# How a Two-Helix Minibinder Meets Uroporphyrin-III Methyltransferase

The target is uroporphyrin-III methyltransferase from Alicyclobacillus; the sequence used may be a single domain of it.

Target sequence: MTISIKRIYTPIDKTDGFRVLVDRLWPRGISKDNARLDMWAKELAPSTELRTWFHANTNEFAQFRERYRAELLSSEEARETMHQLERMAAAGPVTLLYSSRFEPENNASVLAELIQEKTFEPPCDDV

The binder is a small protein of 64 residues whose two helices, joined by a loop, lie against the target.

Starting design: QQESSEEFAERYRAAARELWDQYFEEYRESGGEDDEYYSSEASSENHRAYARQVQEAWERLLAQ

The two are predicted to dock like this:
Amino acid sequence: MTISIKRIYTPIDKTDGFRVLVDRLWPRGISKDNARLDMWAKELAPSTELRTWFHANTNEFAQFRERYRAELLSSEEARETMHQLERMAAAGPVTLLYSSRFEPENNASVLAELIQEKTFEPPCDDV
Amino acid sequence: QQESSEEFAERYRAAARELWDQYFEEYRESGGEDDEYYSSEASSENHRAYARQVQEAWERLLAQ
């Protein structure tokens, strides 16, 4: 399974495969033709509140990671999209694109980790 | 007739790209590059509709 992350401003490579934007906002200065997206998965982006909080608290990546994973796992739409990307990554390269200026600790890295774990089921609540 | 994983992936990519092209045209016509649109309820609803169409295309192609 091959799933990669890449800033959308990095030149396109044929090895990128299925190109998915996982940000809420369209990247500035990138045309549709230059992005060459196959998909814009805004349902996989962190909520505006979480993104804003993390930008003000960049030393708290562990908490961002936990909260972002919780957002993804609580969303049926996000889980379905993650399953699809996992299946696509098993058939060929998938590249998650992001425009965030904060690079190694960003949403795309957390998302790629979650998809590679192949554990998208919500936490089992004690009942 | 059995379809390879790579053949399925290419069919899905083609369907996803068609839906993305339709969505981006509507997105741009709605003022989609403005920060105010990004935070609007209309933008969220439009994207959910697009995402659901992509998921439905996946299911349809998988069922073949």

Helix 1 carries much of the contact. Near its start, binder Ala9 and Tyr12 pack on target Met88, and Tyr12 also reaches target Phe18 and Gln84. Further along, binder Arg13 and Arg17 both form salt bridges with target Asp38. Then comes a row of aromatics: binder Trp20, Tyr23, Phe24 and Tyr27 lie over a patch that includes target Trp26, Lys32 and Trp40. In the loop, binder Asp35 pairs with target Arg28, and Tyr38 packs on target Leu25 and Trp26. Helix 2 adds His47 and Tyr50 at target Trp40, and Gln55 and Trp58 along the target helix that holds Glu80, Gln84 and Arg87.

Structures and binding changes alike are calculated here; none has been measured in a laboratory. Each variant below is compared with the current lead, which at first is the starting design.

## Arg13 on helix 1

Q: Arg13 sits in the first half of helix 1. What does R13N do, trading a long, positive side chain for a short, neutral, polar one?

A: The variant is a much poorer predicted binder, so the current lead stays. Arg13 hydrogen-bonds to the backbone of target Gly17, packs on Phe18 and pairs with Asp38. With Asn13 the model finds no reliable placement, so no new contacts can be read. The lost positive charge opposite Asp38 is a likely factor.

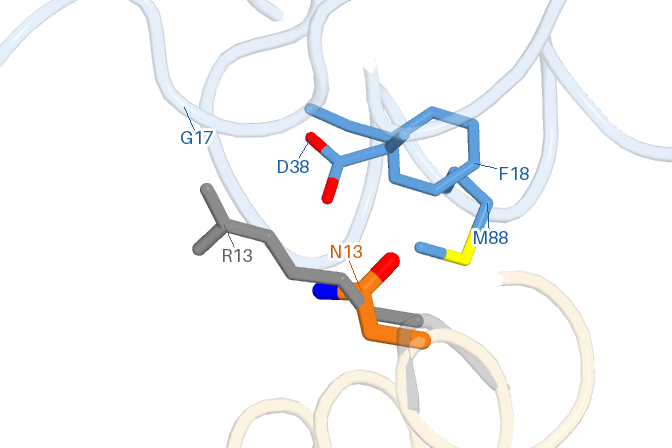
R13N, with the old side chain in gray, the new one in orange and target residues Gly17, Phe18, Asp38 and Met88 in blue, laid onto the earlier design's pose. Throughout, dashed lines are the polar contacts of just the one model drawn; the text counts only contacts that most of the models share.

Q: What if the same position keeps some bulk but becomes greasy, as in R13L?

A: Predicted binding is reduced, and the change is not kept. Leu13 still packs on target Phe18, but the salt bridge to Asp38 and the hydrogen bond to the Gly17 backbone are gone. A nonpolar side chain can probably replace only the greasy part of arginine's role.

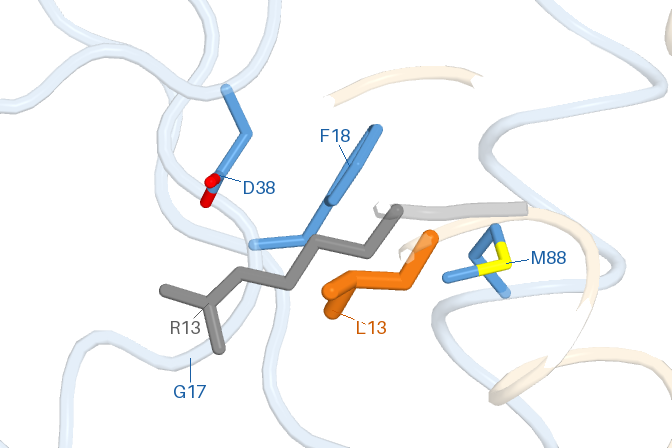
R13L beside target residues Gly17, Phe18, Asp38 and Met88.

## Helix 2 and the connecting loop

Q: Gln55 lies midway along helix 2. What does the shorter, still polar side chain of Q55S do?

A: Predicted binding is about the same, and the current lead stays. Gln55 packs on target Glu80, whereas Ser55 hydrogen-bonds to it. Elsewhere, binder Arg17 gains a hydrogen bond to the backbone of target Leu37. Both side chains are polar, which may be why so little shifts.

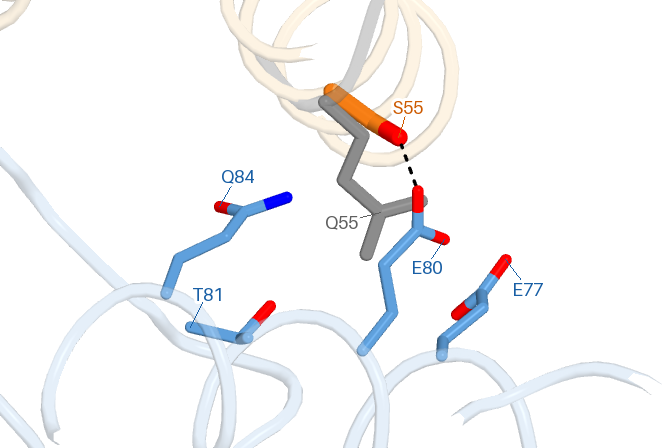
Q55S beside target residues Glu77, Glu80, Thr81 and Gln84.

Q: Y27I + D35Y + W58L touches the end of helix 1, the loop and helix 2 at once. How does the variant fare?

A: It is predicted to destabilize the complex strongly, and none of the three changes is kept. In the current lead, Tyr27 packs on target Trp40, Asp35 pairs with Arg28, and Trp58 packs on Gln84, Arg87 and Met88. The variant has no dependable modelled pose. Losing two aromatics and a charge pair may all matter, but nothing here separates them.

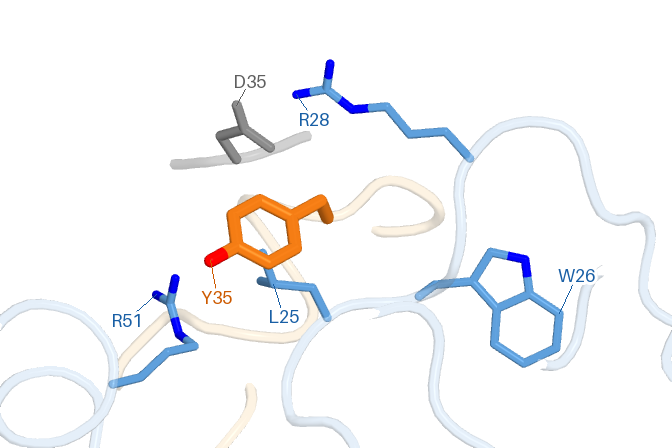
D35Y beside target residues Leu25, Trp26, Arg28 and Arg51, laid onto the earlier design's pose.

## Along helix 1

Q: Ser5 sits near the start of helix 1. What follows from S5V, which swaps a small polar side chain for a small greasy one?

A: The modelled interaction is neither clearly stronger nor weaker, and the current lead stays. Ser5 only grazes target Ala91, while Val5 packs against it; binder Tyr38 also comes to rest on target Trp40. Ala91 is small, so it probably offers little for a greasy partner to gain.

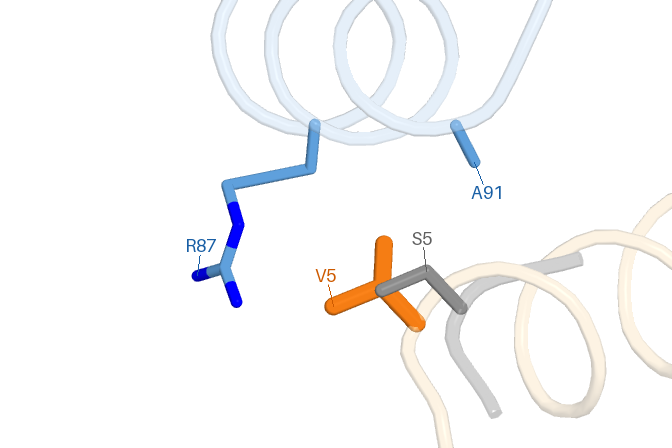
S5V beside target residues Arg87 and Ala91.

Q: D21H + R48Q + A51Q removes a negative charge from helix 1 and a positive one from helix 2, and lengthens a side chain there. What is the net effect?

A: Predicted binding is essentially level with the current lead, which stays. Asp21 loses its salt bridge with target Lys32, though His21 still packs there. Binder Glu25 now pairs with Lys32, which may make up for the loss. Gln51 packs on target Glu43, where Ala51 had little contact, and position 48 has no steady contact either way. Binder Tyr38 also packs on target Trp40.

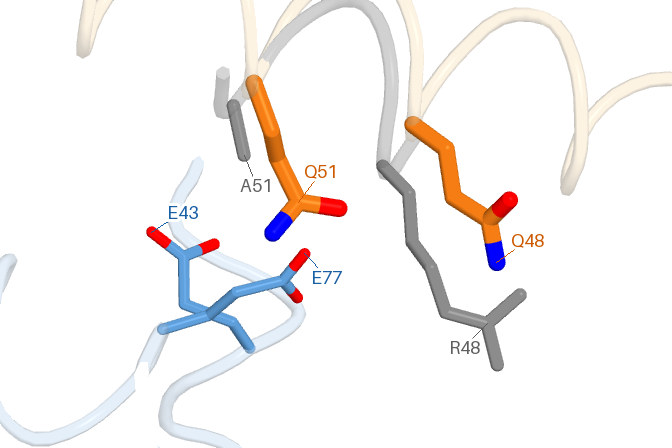
A51Q and R48Q beside target residues Glu43 and Glu77.

Q: Ala9 is a small residue early in helix 1. What does A9K do, adding length and a positive charge?

A: This is a far poorer predicted binder, and the current lead stays. Ala9 packs on target Met88, but with Lys9 the model gives no trustworthy pose. A charged side chain probably suits the nonpolar surroundings of Met88 badly.

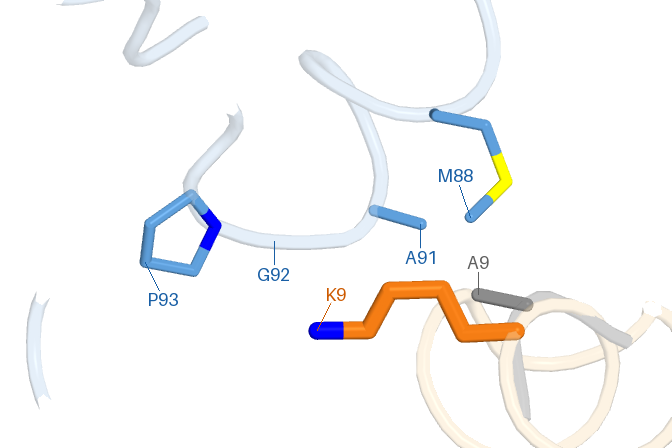
A9K beside target residues Met88, Ala91, Gly92 and Pro93, laid onto the earlier design's pose.

Q: Phe24 belongs to the aromatic row of helix 1. What does F24Y do, adding just a hydroxyl?

A: Predicted binding is improved, and F24Y becomes the current lead. The contacts do not explain why. Phe24 packs on target Trp26 and Lys32, while Tyr24 keeps only Lys32. Binder Tyr12 loses its hydrogen bond to target Gln84, and binder Arg17 now lies near the like charge of target Arg36. The added polarity may suit the edge of the site near Lys32, but that is a guess.

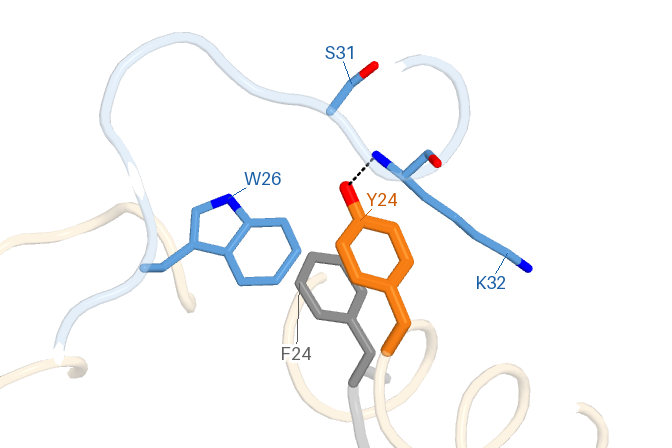
F24Y beside target residues Trp26, Ser31 and Lys32.

Q: Position 9 again: what does A9M do, putting a larger but uncharged side chain there?

A: The variant is a poorer predicted binder than the current lead, so alanine stays. Met9 actually touches more, packing on target Phe18 and Ala91 as well as Met88. Binder Tyr12 regains its hydrogen bond to Gln84, and His47 gains one to Glu43. The contacts point the other way from the outcome; perhaps the extra bulk costs fit.

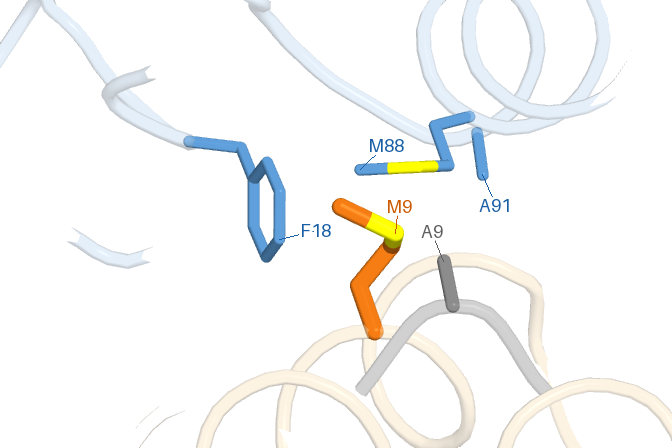
A9M beside target residues Phe18, Met88 and Ala91.

Q: Tyr12 is one turn further along helix 1. What does Y12F do, removing its hydroxyl?

A: Predicted binding is practically unchanged, and the current lead stays. Both Tyr12 and Phe12 pack on target Phe18 and Met88. In this lead the tyrosine makes no hydrogen bond to Gln84, so its hydroxyl probably has little to lose.

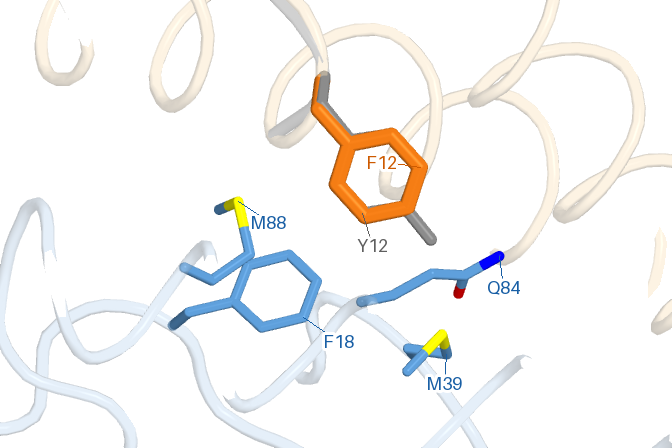
Y12F beside target residues Phe18, Met39, Gln84 and Met88.

## Both helices and the arginine pair

Q: Leu62 is near the end of helix 2. What does L62K do, replacing a greasy side chain with a positive one?

A: It makes no clear difference to predicted binding, and the current lead stays. Leu62 has only marginal contact with target Arg87, and Lys62 has none that lasts. Nearby, binder Gln55 trades a hydrogen bond to target Gln84 for one to the backbone of Glu77 and packs on Glu80, while binder Glu59 lies near the like charge of Glu80. A position with so little contact probably has little influence.

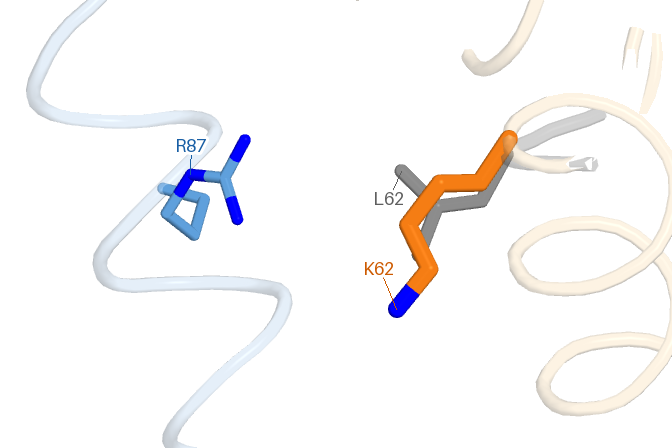
L62K beside target residue Arg87.

Q: Arg17 is one turn after Arg13 on helix 1. What does R17F do, exchanging charge for an aromatic ring?

A: The modelled interaction gets much weaker, and arginine stays in the current lead. Arg17 pairs with target Asp38, although it also sits near the like charge of Arg36. Phe17 cannot form that salt bridge, a probable cause, and the model no longer places the binder with confidence.

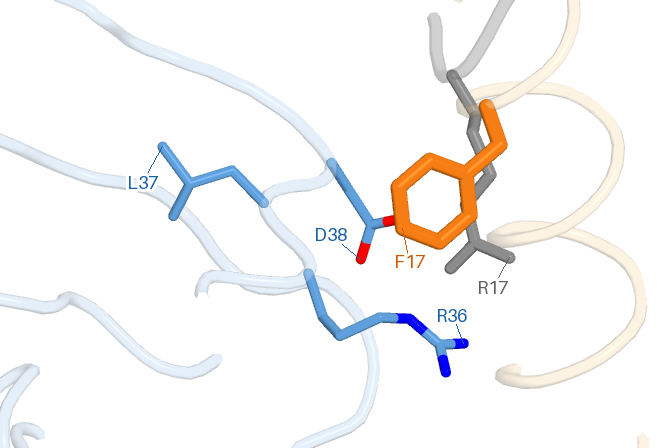
R17F beside target residues Arg36, Leu37 and Asp38.

Q: Y24F + E33D + Y50K alters the aromatic row, the loop and helix 2. What happens?

A: The variant is a far poorer predicted binder, and the current lead stays. Tyr24 packs on target Lys32; Tyr50 packs on Trp40 and hydrogen-bonds to its backbone; Glu33 has no steady contact. No convincing pose remains to compare. Y24F undoes an earlier gain and Y50K removes an aromatic from Trp40, so either could contribute, but their shares are unknown.

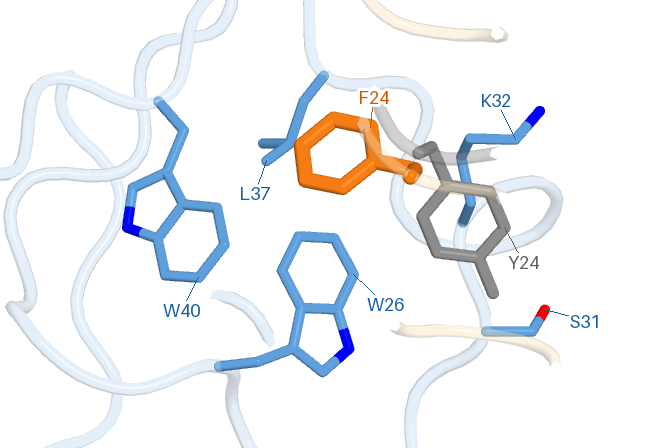
Y24F beside target residues Trp26, Ser31, Lys32, Leu37 and Trp40.

Q: S5F + R13N + W58Y enlarges position 5, shortens position 13 and swaps one aromatic for another on helix 2. How does it compare?

A: It is predicted to destabilize the complex badly, and the current lead stays. The contacts at stake are Arg13's with target Gly17, Phe18 and Asp38, and Trp58's with Gln84, Arg87 and Met88; Ser5 barely meets Ala91. Again the pose is unreliable. R13N was just as harmful alone in the starting design, so it may account for much of this, leaving S5F and W58Y unjudged.

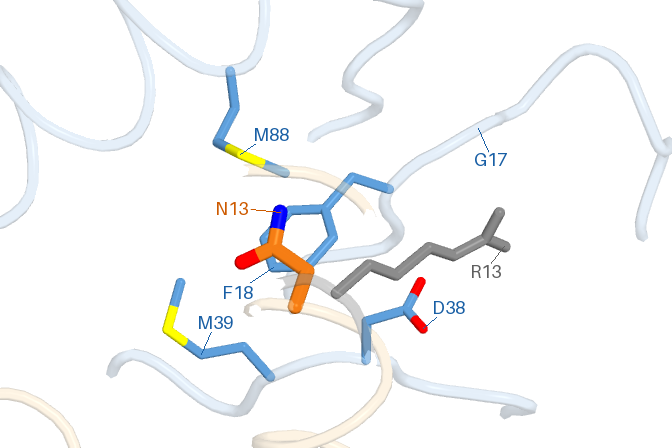
R13N beside target residues Gly17, Phe18, Asp38, Met39 and Met88, laid onto the earlier design's pose.

## Trp58, the loop and Trp20

Q: What does W58F do on its own, putting a smaller aromatic on helix 2?

A: It is a better predicted binder and becomes the current lead. Trp58 packs on target Gln84, Arg87 and Met88; Phe58 keeps the first two and exchanges Met88 for His83. Binder Tyr12 packs on Gln84 and hydrogen-bonds to it again, and Arg17 is no longer close to Arg36. Gln55 packs on Glu80 but loses a hydrogen bond to Thr81. A smaller ring may simply fit this surface better.

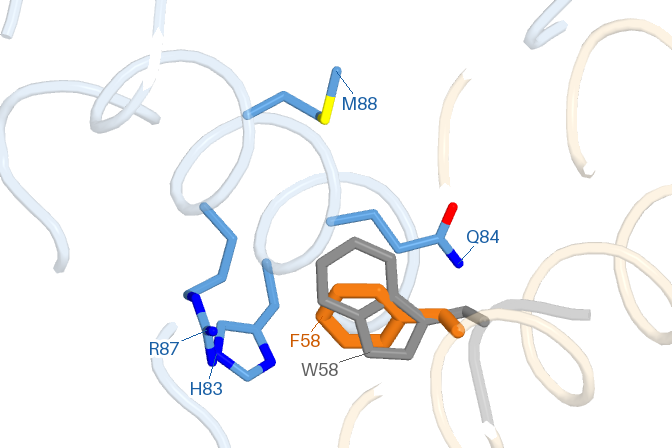
W58F beside target residues His83, Gln84, Arg87 and Met88.

Q: Glu33 lies in the loop. What does E33R do, reversing its charge?

A: Predicted binding is sharply reduced, and the current lead stays. Glu33 has no steady target contact, and with Arg33 the pose becomes uncertain. The contacts offer no explanation.

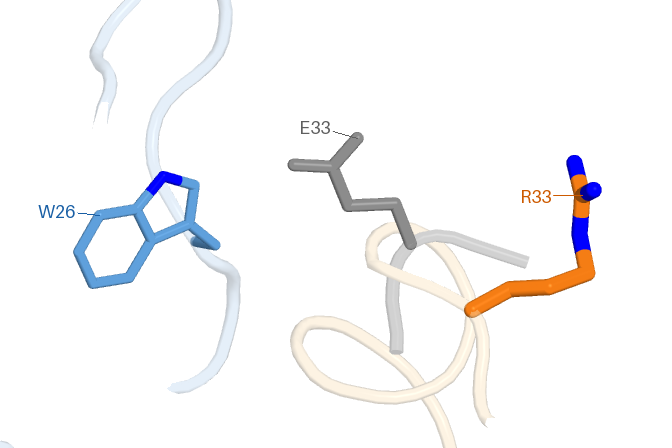
E33R beside target residue Trp26, laid onto the earlier design's pose.

Q: W20F + E33R + Q55A combines that loop change with a smaller aromatic on helix 1 and a shorter side chain on helix 2. What is the result?

A: This variant is predicted to stabilize the complex relative to the current lead, and all three changes carry forward. Phe20 still packs on target Trp26, Lys32, Leu37 and Trp40, but gives up Trp20's packing on Asp38 and hydrogen bond to the Leu37 backbone. Arg33 has no steady contact, and Ala55 barely meets Glu80 and Gln84.

Elsewhere, binder Tyr23 hydrogen-bonds to target Lys42, Asp34 forms a salt bridge with it, and Tyr24 packs on Trp26. Tyr38 leaves Leu25, and His47 loses its contacts with Trp40. The new charge pair at Lys42 may help, but credit cannot be divided among the three changes.

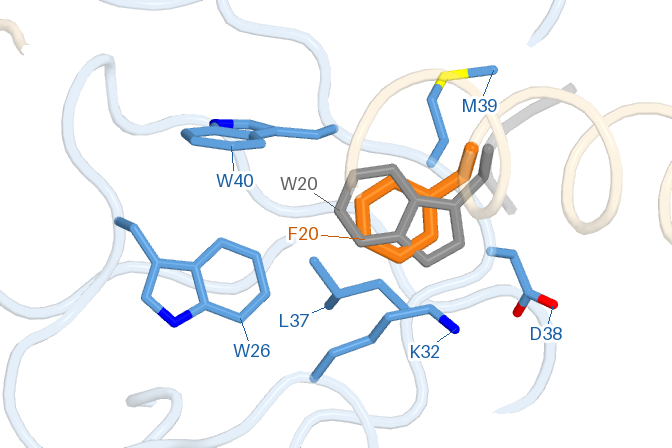
W20F beside target residues Trp26, Lys32, Leu37, Asp38, Met39 and Trp40.

## The final complex

The last lead is the best overall, and its predicted binding is far better than the starting design's. It carries F24Y, W58F, W20F, E33R and Q55A.

Final design: QQESSEEFAERYRAAARELFDQYYEEYRESGGRDDEYYSSEASSENHRAYARQVAEAFERLLAQ

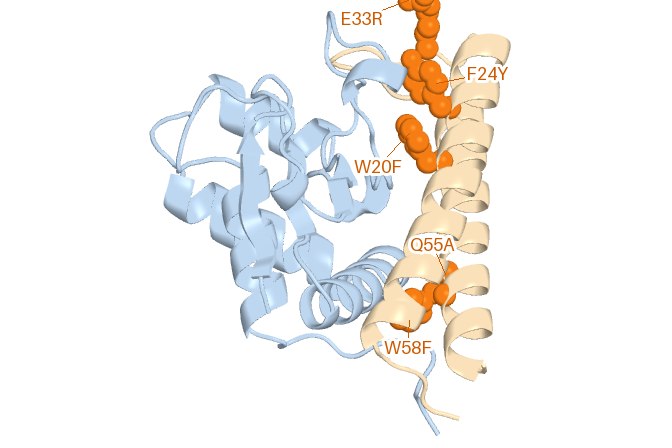
The whole final complex, with the target in pale blue, the binder in pale orange and the side chains that differ from the start as orange spheres.

## What this target wants from a binder

The predictions favor a positive, hydrogen-bonding side chain facing target Asp38. Arginine at 13 outperforms both asparagine and leucine, and arginine at 17 outperforms phenylalanine.

Near target Met88, they favor a small, uncharged residue at position 9: lysine is much worse, and methionine is worse despite touching more. Position 12 wants an aromatic, with tyrosine and phenylalanine about equal when compared directly.

Around target Trp26, Lys32 and Trp40, the final design keeps an aromatic row. Tyrosine beats phenylalanine at 24. Phenylalanine at 20 is acceptable, though its own effect is hidden among joint changes. Tyr27 and Tyr50 touch Trp40, but were only altered in combinations, so their importance is likely rather than shown. On helix 2, phenylalanine at 58 beats tryptophan; leucine and tyrosine were never tried there alone.

Acidic residues can pair with target Lys32 and Lys42, as Asp21 and Asp34 do in the final model. Even so, D21H within a joint variant costs nothing clear, so no single pair looks indispensable. Positions 5, 55 and 62 tolerate at least some substitutions.

What to avoid is removing the arginines opposite Asp38 or placing a charge against Met88. Position 33 calls for caution: E33R looks very harmful alone, yet belongs to the best combination. Finally, more contact is not always better: A9M gains contacts and is predicted to bind worse, while F24Y loses some and is predicted to bind better.